Designing a nanobody against NosA

A binder at this site on NosA, a type III export apparatus protein from Vibrionaceae, has to cover nonpolar side chains while accommodating the polar groups among them. Helices present L9, V11, L13, Y109 and V116, and strands add V30 and M33, but T12, S110, S113 and the acidic D31 and E106 lie on the same surface. Burying nonpolar surface is generally favorable, whereas taking water from a polar group is costly unless a partner replaces it.

The target sequence is: MLDQMMKSLAVTLGVEDFIASNNGSYDIEVDQMSLTIRKQSSWLVWETVLPFQFEQHLNYQQEQALKHCMQLSLKTLRNAQSTLTVDHNNQLMVQGKMSMVNAAQEEFYSQLSQHVNLVAQFSDLLEHQSVNHSVNHRVWIP

The starting nanobody is: DVQLQESGGGLVQAGGSLRLSCAASGSIDSFFVMGWWRQAPGKEREFVARILSGIGSKLADSVKGRFTISIDSAENTLALQMNRLKPEDTAVYYCFALLHRQYWGQGTQVTVSS

Modelled complex:
Amino acid sequence: MLDQMMKSLAVTLGVEDFIASNNGSYDIEVDQMSLTIRKQSSWLVWETVLPFQFEQHLNYQQEQALKHCMQLSLKTLRNAQSTLTVDHNNQLMVQGKMSMVNAAQEEFYSQLSQHVNLVAQFSDLLEHQSVNHSVNHRVWIP
Amino acid sequence: DVQLQESGGGLVQAGGSLRLSCAASGSIDSFFVMGWWRQAPGKEREFVARILSGIGSKLADSVKGRFTISIDSAENTLALQMNRLKPEDTAVYYCFALLHRQYWGQGTQVTVSS
Repeated sequence: MLDQMMKSLAVTLGVEDFIASNNGSYDIEVDQMSLTIRKQSSWLVWETVLPFQFEQHLNYQQEQALKHCMQLSLKTLRNAQSTLTVDHNNQLMVQGKMSMVNAAQEEFYSQLSQHVNLVAQFSDLLEHQSVNHSVNHRVWIP
Repeated sequence: DVQLQESGGGLVQAGGSLRLSCAASGSIDSFFVMGWWRQAPGKEREFVARILSGIGSKLADSVKGRFTISIDSAENTLALQMNRLKPEDTAVYYCFALLHRQYWGQGTQVTVSS
């Protein structure tokens, strides 16, 4: 099931087939967004590492960025299967999951779509708060 | 139900430019992936470009440097700017979107004369 869904996803994204690791997990990068997908018991779990490393000494801008991310996380908690968490390297990440029981490809895409949307919003909050006042603005333009 | 409608196709001389647009009936920001595929007569449909909303974009190697893909959130449209067109770009161009399933437009013909 996961293998077929990942094959279909690669076609949709216009990239070469993704290759699973020995344990059946997928560690991929799409447009500089990291994505790890794995089976855990009866769940599919996916994770994206955000550009925020927890350190003992956060400056004011880092603290404000984290605060805004936590506020966004609280707003989405009621409606989303994805949560803000910290990995074993003290990096901020978004983790989402879905049950594999009666799972369909349409639900996989829907859940992944919501995950990517949250990643985009968190990444924007983190990048915006860390923009150097010396003129390097990173703005996506349509 | 999501509906996609392409516009901007037509006949153009080699070296010319066209801008394709795709109007979506739902909020364009809610789609996981939006993009363009094309199909020349007698060939299989091939990938042209896509945007992963809020993250980034990808173009096929055959169109890199000539085509640009973008989203206009205010008009709720996806655009494909096609520059330095070649006869081999002649095809029906399909807008597609992925949310919980793939949605396809009806296609717009692009013809590039030599």

All structures and binding effects here come from computation rather than measurement. Nanobody residues are numbered sequentially, not by an antibody scheme, and every substitution is in the nanobody. Each candidate is made from, and compared with, the current lead, initially the starting design.

The first candidate, V33A in CDR1, has greatly reduced predicted binding. Valine rests against target T12, and with alanine the model finds no reliable binding arrangement. Removing two methyl groups probably leaves a gap against the helix.

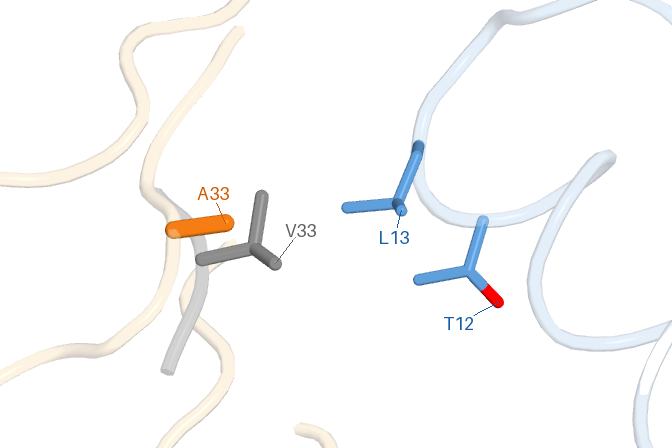
V33A near target T12 and L13, with the old side chain gray, the new one orange and target residues blue. In every panel, a dashed line is a polar contact in that particular model; the description keeps to bonds found in a majority of the models.

R50E, in CDR2, is a much poorer predicted binder. The arginine donates a hydrogen bond to the backbone of target L13 and forms a salt bridge with target D31. Glutamate can do neither and would bring negative charge toward D31, which may explain why the variant cannot be placed with confidence.

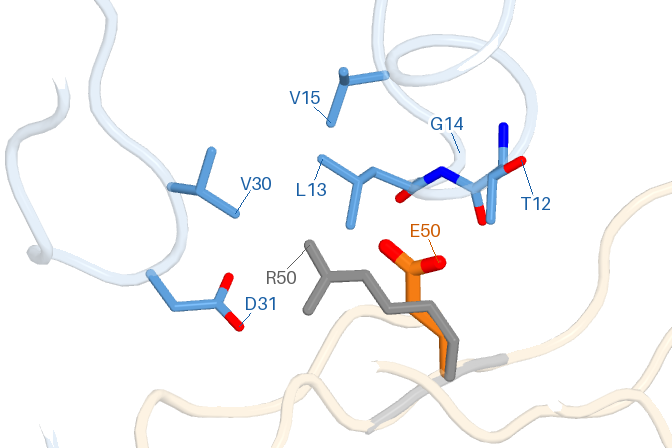
R50E laid onto the earlier design's pose, near target L13, V30 and D31.

With G56I, also in CDR2, predicted binding is reduced. Glycine only grazes target D31, and the isoleucine variant has no dependable modelled complex. A branched side chain may crowd this spot or restrict the loop's backbone.

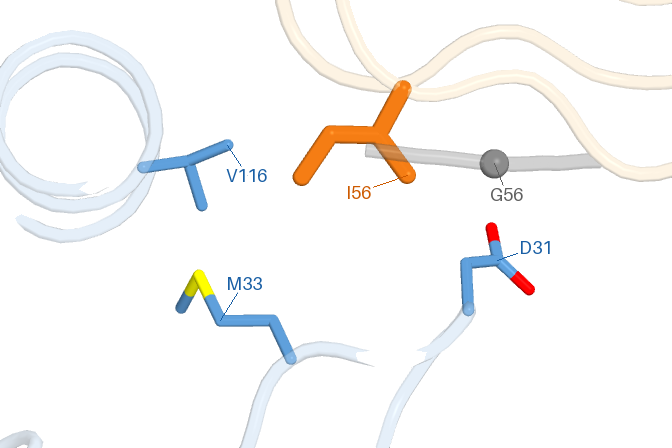
G56I with target D31, M33 and V116.

R50P is expected to hurt badly. Proline offers neither a charge for target D31 nor a donor for the L13 backbone, and the binding geometry becomes uncertain. Its ring could also strain the nanobody's backbone.

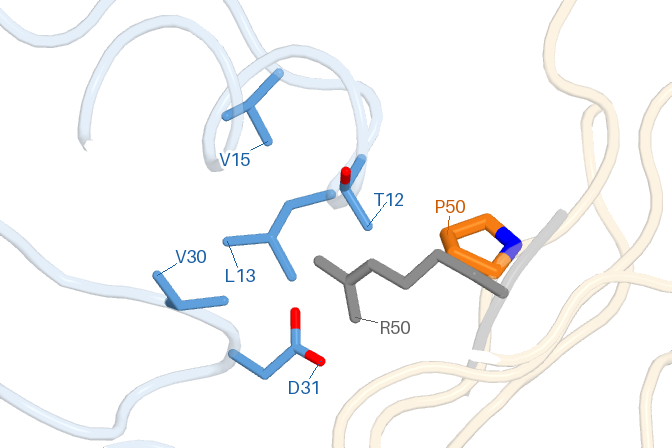
R50P laid onto the earlier design's pose, near target L13 and D31.

F96S, at the base of CDR3, leaves predicted binding essentially unchanged. Phenylalanine has only a glancing contact with target T12, and serine has no persistent contact, so little seems to be lost. The current lead keeps F96.

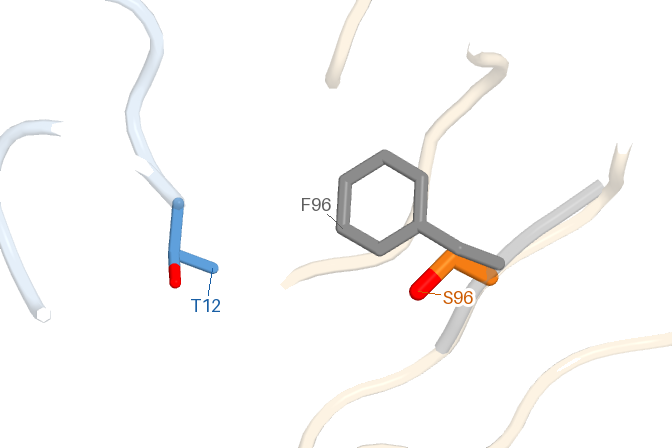
F96S beside target T12.

Combining F96Y and L98F in CDR3 sharply reduces predicted binding. In the current lead, F96 brushes target T12 while L98 fits against T12 and Y109; the variant yields no trustworthy complex. The added bulk may not fit around T12, but neither substitution can be blamed individually.

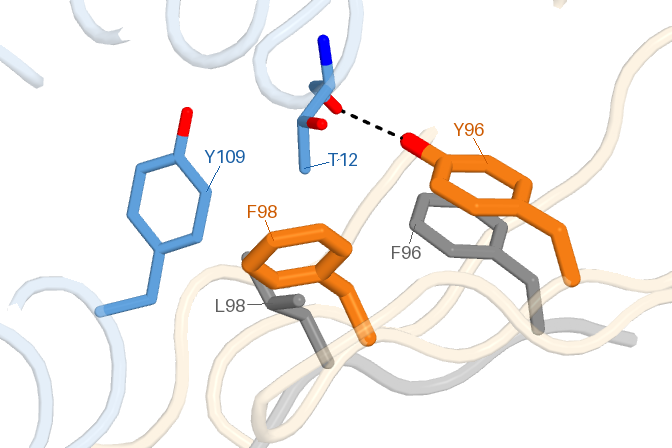
F96Y and L98F with target T12 and Y109.

R50M gives a far poorer predicted binder, with no well-defined placement. Methionine is long and flexible like arginine, but cannot reproduce its bonds to target L13 and D31. Together with glutamate and proline, this suggests that the position depends on arginine's charged, hydrogen-donating tip.

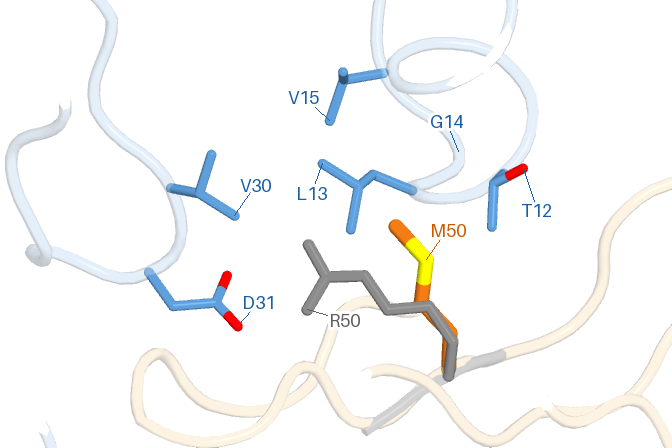
R50M laid onto the earlier design's pose, near target L13, V30 and D31.

The CDR2 pair L52Y and G54Y is expected to hurt severely. L52 nestles against target V30 and V116, and G54 just reaches A120. With two tyrosines the model cannot settle on a complex, plausibly because one or both rings lack room.

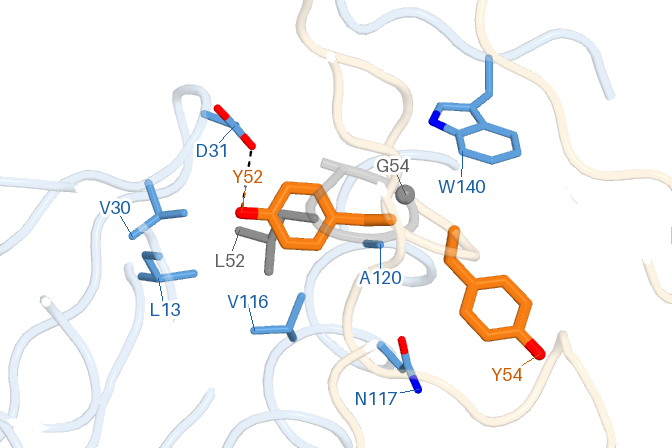
L52Y and G54Y with target V30, D31, V116 and A120.

I55F, in CDR2, improves predicted binding. Isoleucine contacts target D31, M33 and A120. Phenylalanine keeps these and extends to Q32, V116 and V119, while nanobody L52 gains contact with M33. The broader ring appears to cover the largely nonpolar patch between strand and helix more fully. This candidate becomes the current lead.

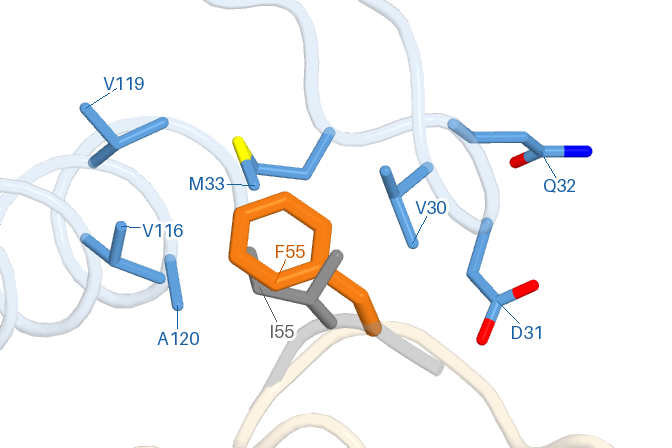
I55F with target D31, Q32, M33, V116, V119 and A120.

When R50T is paired with L99M in CDR3, predicted binding is greatly reduced. R50 lies against target L13 and bonds to its backbone and to D31, whereas L99 only skims Y109, S110 and S113. No reliable arrangement emerges for the variant. Losing arginine is the likely cause given the earlier replacements, although the effect of L99M is not separated.

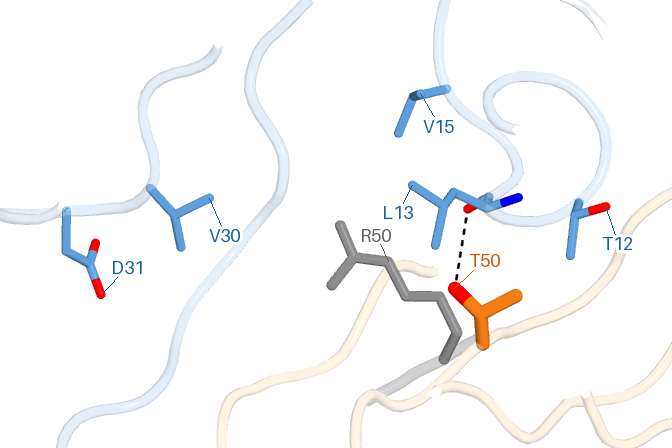
R50T with target T12, L13, V30 and D31.

F55I together with H100D in CDR3 makes a poorer predicted binder. Returning to isoleucine gives up target Q32, V116 and V119, and L52 loses M33. H100 lies against target S110, while aspartate only brushes E106 and Y109. Undoing the earlier gain at position 55 could account for the decline, leaving the effect of H100D unclear.

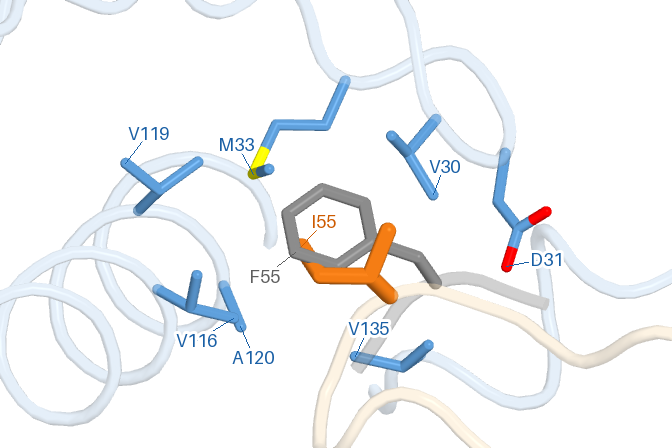
F55I with target D31, M33, V116, V119 and A120.

F32L, in CDR1, is a better predicted binder. Leucine retains phenylalanine's contacts with target L112, S113 and V116 but no longer reaches L9. Meanwhile, the backbone of nanobody L99 gains a hydrogen bond to S113. The smaller side chain may let the nanobody settle more comfortably against this helix. F32L joins I55F in the current lead.

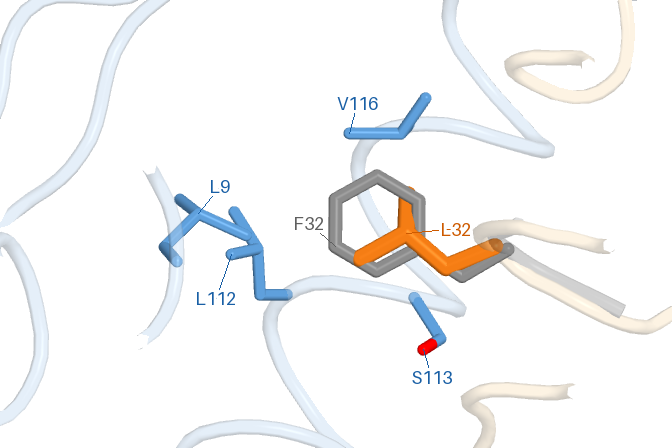
F32L with target L9, L112, S113 and V116.

Predicted binding is greatly reduced by F55Y. Tyrosine still contacts target Q32, M33, V116 and A120 and adds a hydrogen bond to the A120 backbone. However, it loses V119, the nanobody shifts, and its L32 separates from target L112. Accommodating the hydroxyl seems to cost more in fit than the new bond returns.

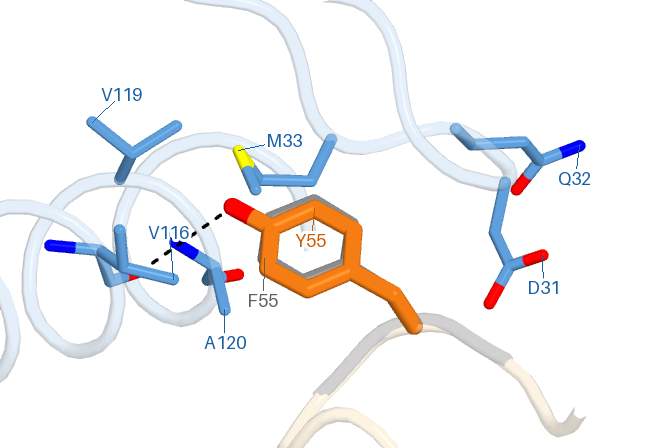
F55Y with target Q32, M33, V116, V119 and A120.

L99Y and H100D together are expected to help. Leucine's backbone hydrogen bond to target S113 survives. Tyrosine adds a backbone-to-backbone hydrogen bond with S110, further hydrogen bonds to S110 and Q114, and close contact with S110, S113 and Q114. D100 touches target E106 and S110 just as histidine does. A ring with a hydroxyl plausibly suits this polar stretch of helix, but neither substitution is tested alone, so the gain belongs to the pair. Both enter the current lead.

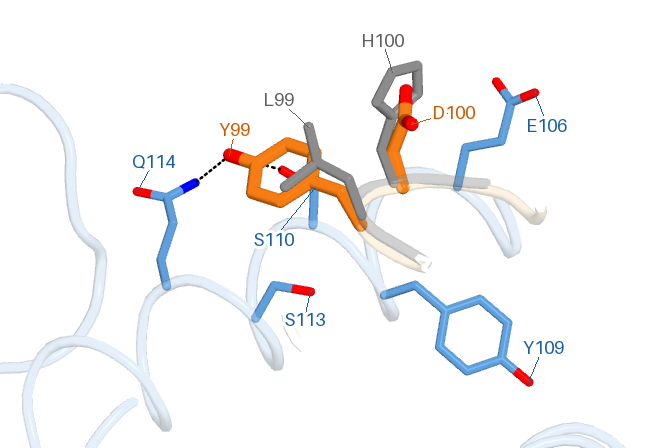
L99Y and H100D with target E106, S110, S113 and Q114.

G56N is expected to hurt considerably. In place of glycine's slight contact with target D31, asparagine hydrogen-bonds to Q32. Other contacts appear too: nanobody L52 with target D31, S53 with N117, and Q102 with T12. Yet nanobody V33, W37 and F47 lose target T12, V11 and G14, respectively. As with isoleucine, replacing this glycine may disturb the loop, here apparently at the expense of packing elsewhere.

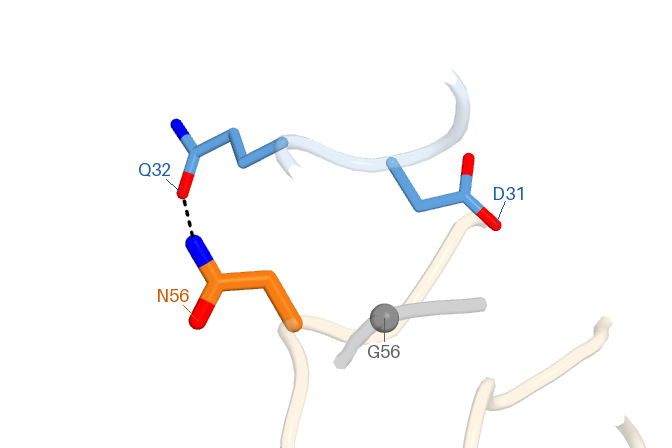
G56N with target D31 and Q32.

With S57T in CDR2, predicted binding is about the same. Serine makes a backbone hydrogen bond to target D31, while threonine makes only light contact. The contacts do not explain why losing that bond matters so little. The current lead retains serine.

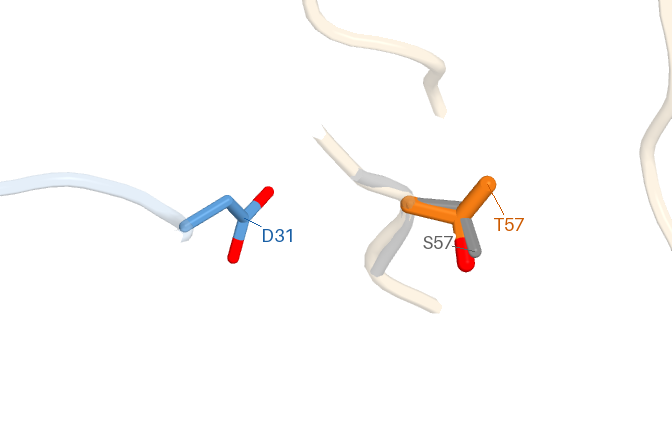
S57T beside target D31.

The best design overall carries F32L, I55F, L99Y and H100D. It is a much better predicted binder than the starting nanobody, and its interface is modelled with confidence.

Its sequence is: DVQLQESGGGLVQAGGSLRLSCAASGSIDSFLVMGWWRQAPGKEREFVARILSGFGSKLADSVKGRFTISIDSAENTLALQMNRLKPEDTAVYYCFALYDRQYWGQGTQVTVSS

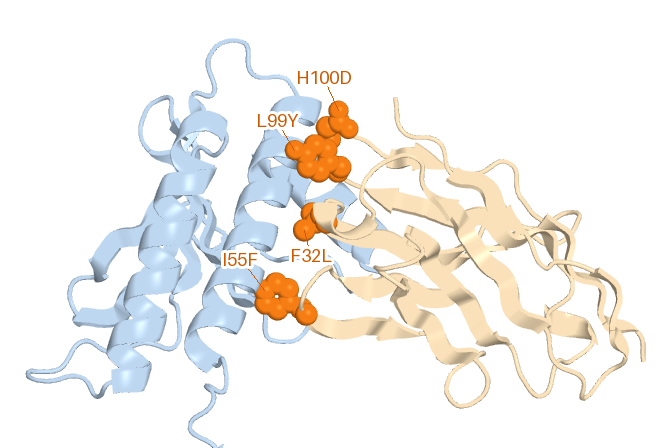
The final complex, with the target pale blue, the nanobody pale orange and side chains that differ from the start as orange spheres.

The predictions favor a binder that combines closely fitted nonpolar side chains with well-placed polar ones. Nanobody position 50 calls for arginine, which pairs with target D31 and the L13 backbone. Position 55 favors phenylalanine over isoleucine or tyrosine against target M33, V116, V119 and A120. Position 32 favors leucine over phenylalanine against L112, S113 and V116, and position 33 favors valine over alanine beside T12. In CDR3, Y99 with D100 suits the polar surface around target S110, S113 and Q114. Nanobody L52, L98 and the framework residues W37 and F47 supply further packing, and R101 forms a salt bridge with target E106, though none of these is tested alone.

Positions 57 and 96 tolerate threonine and serine, respectively, with no predicted gain. The predictions argue against replacing R50 or G56, shrinking V33, or enlarging the pairs at 52 and 54 or at 96 and 98. They also disfavor an extra hydrogen bond when it comes at the cost of the surrounding fit.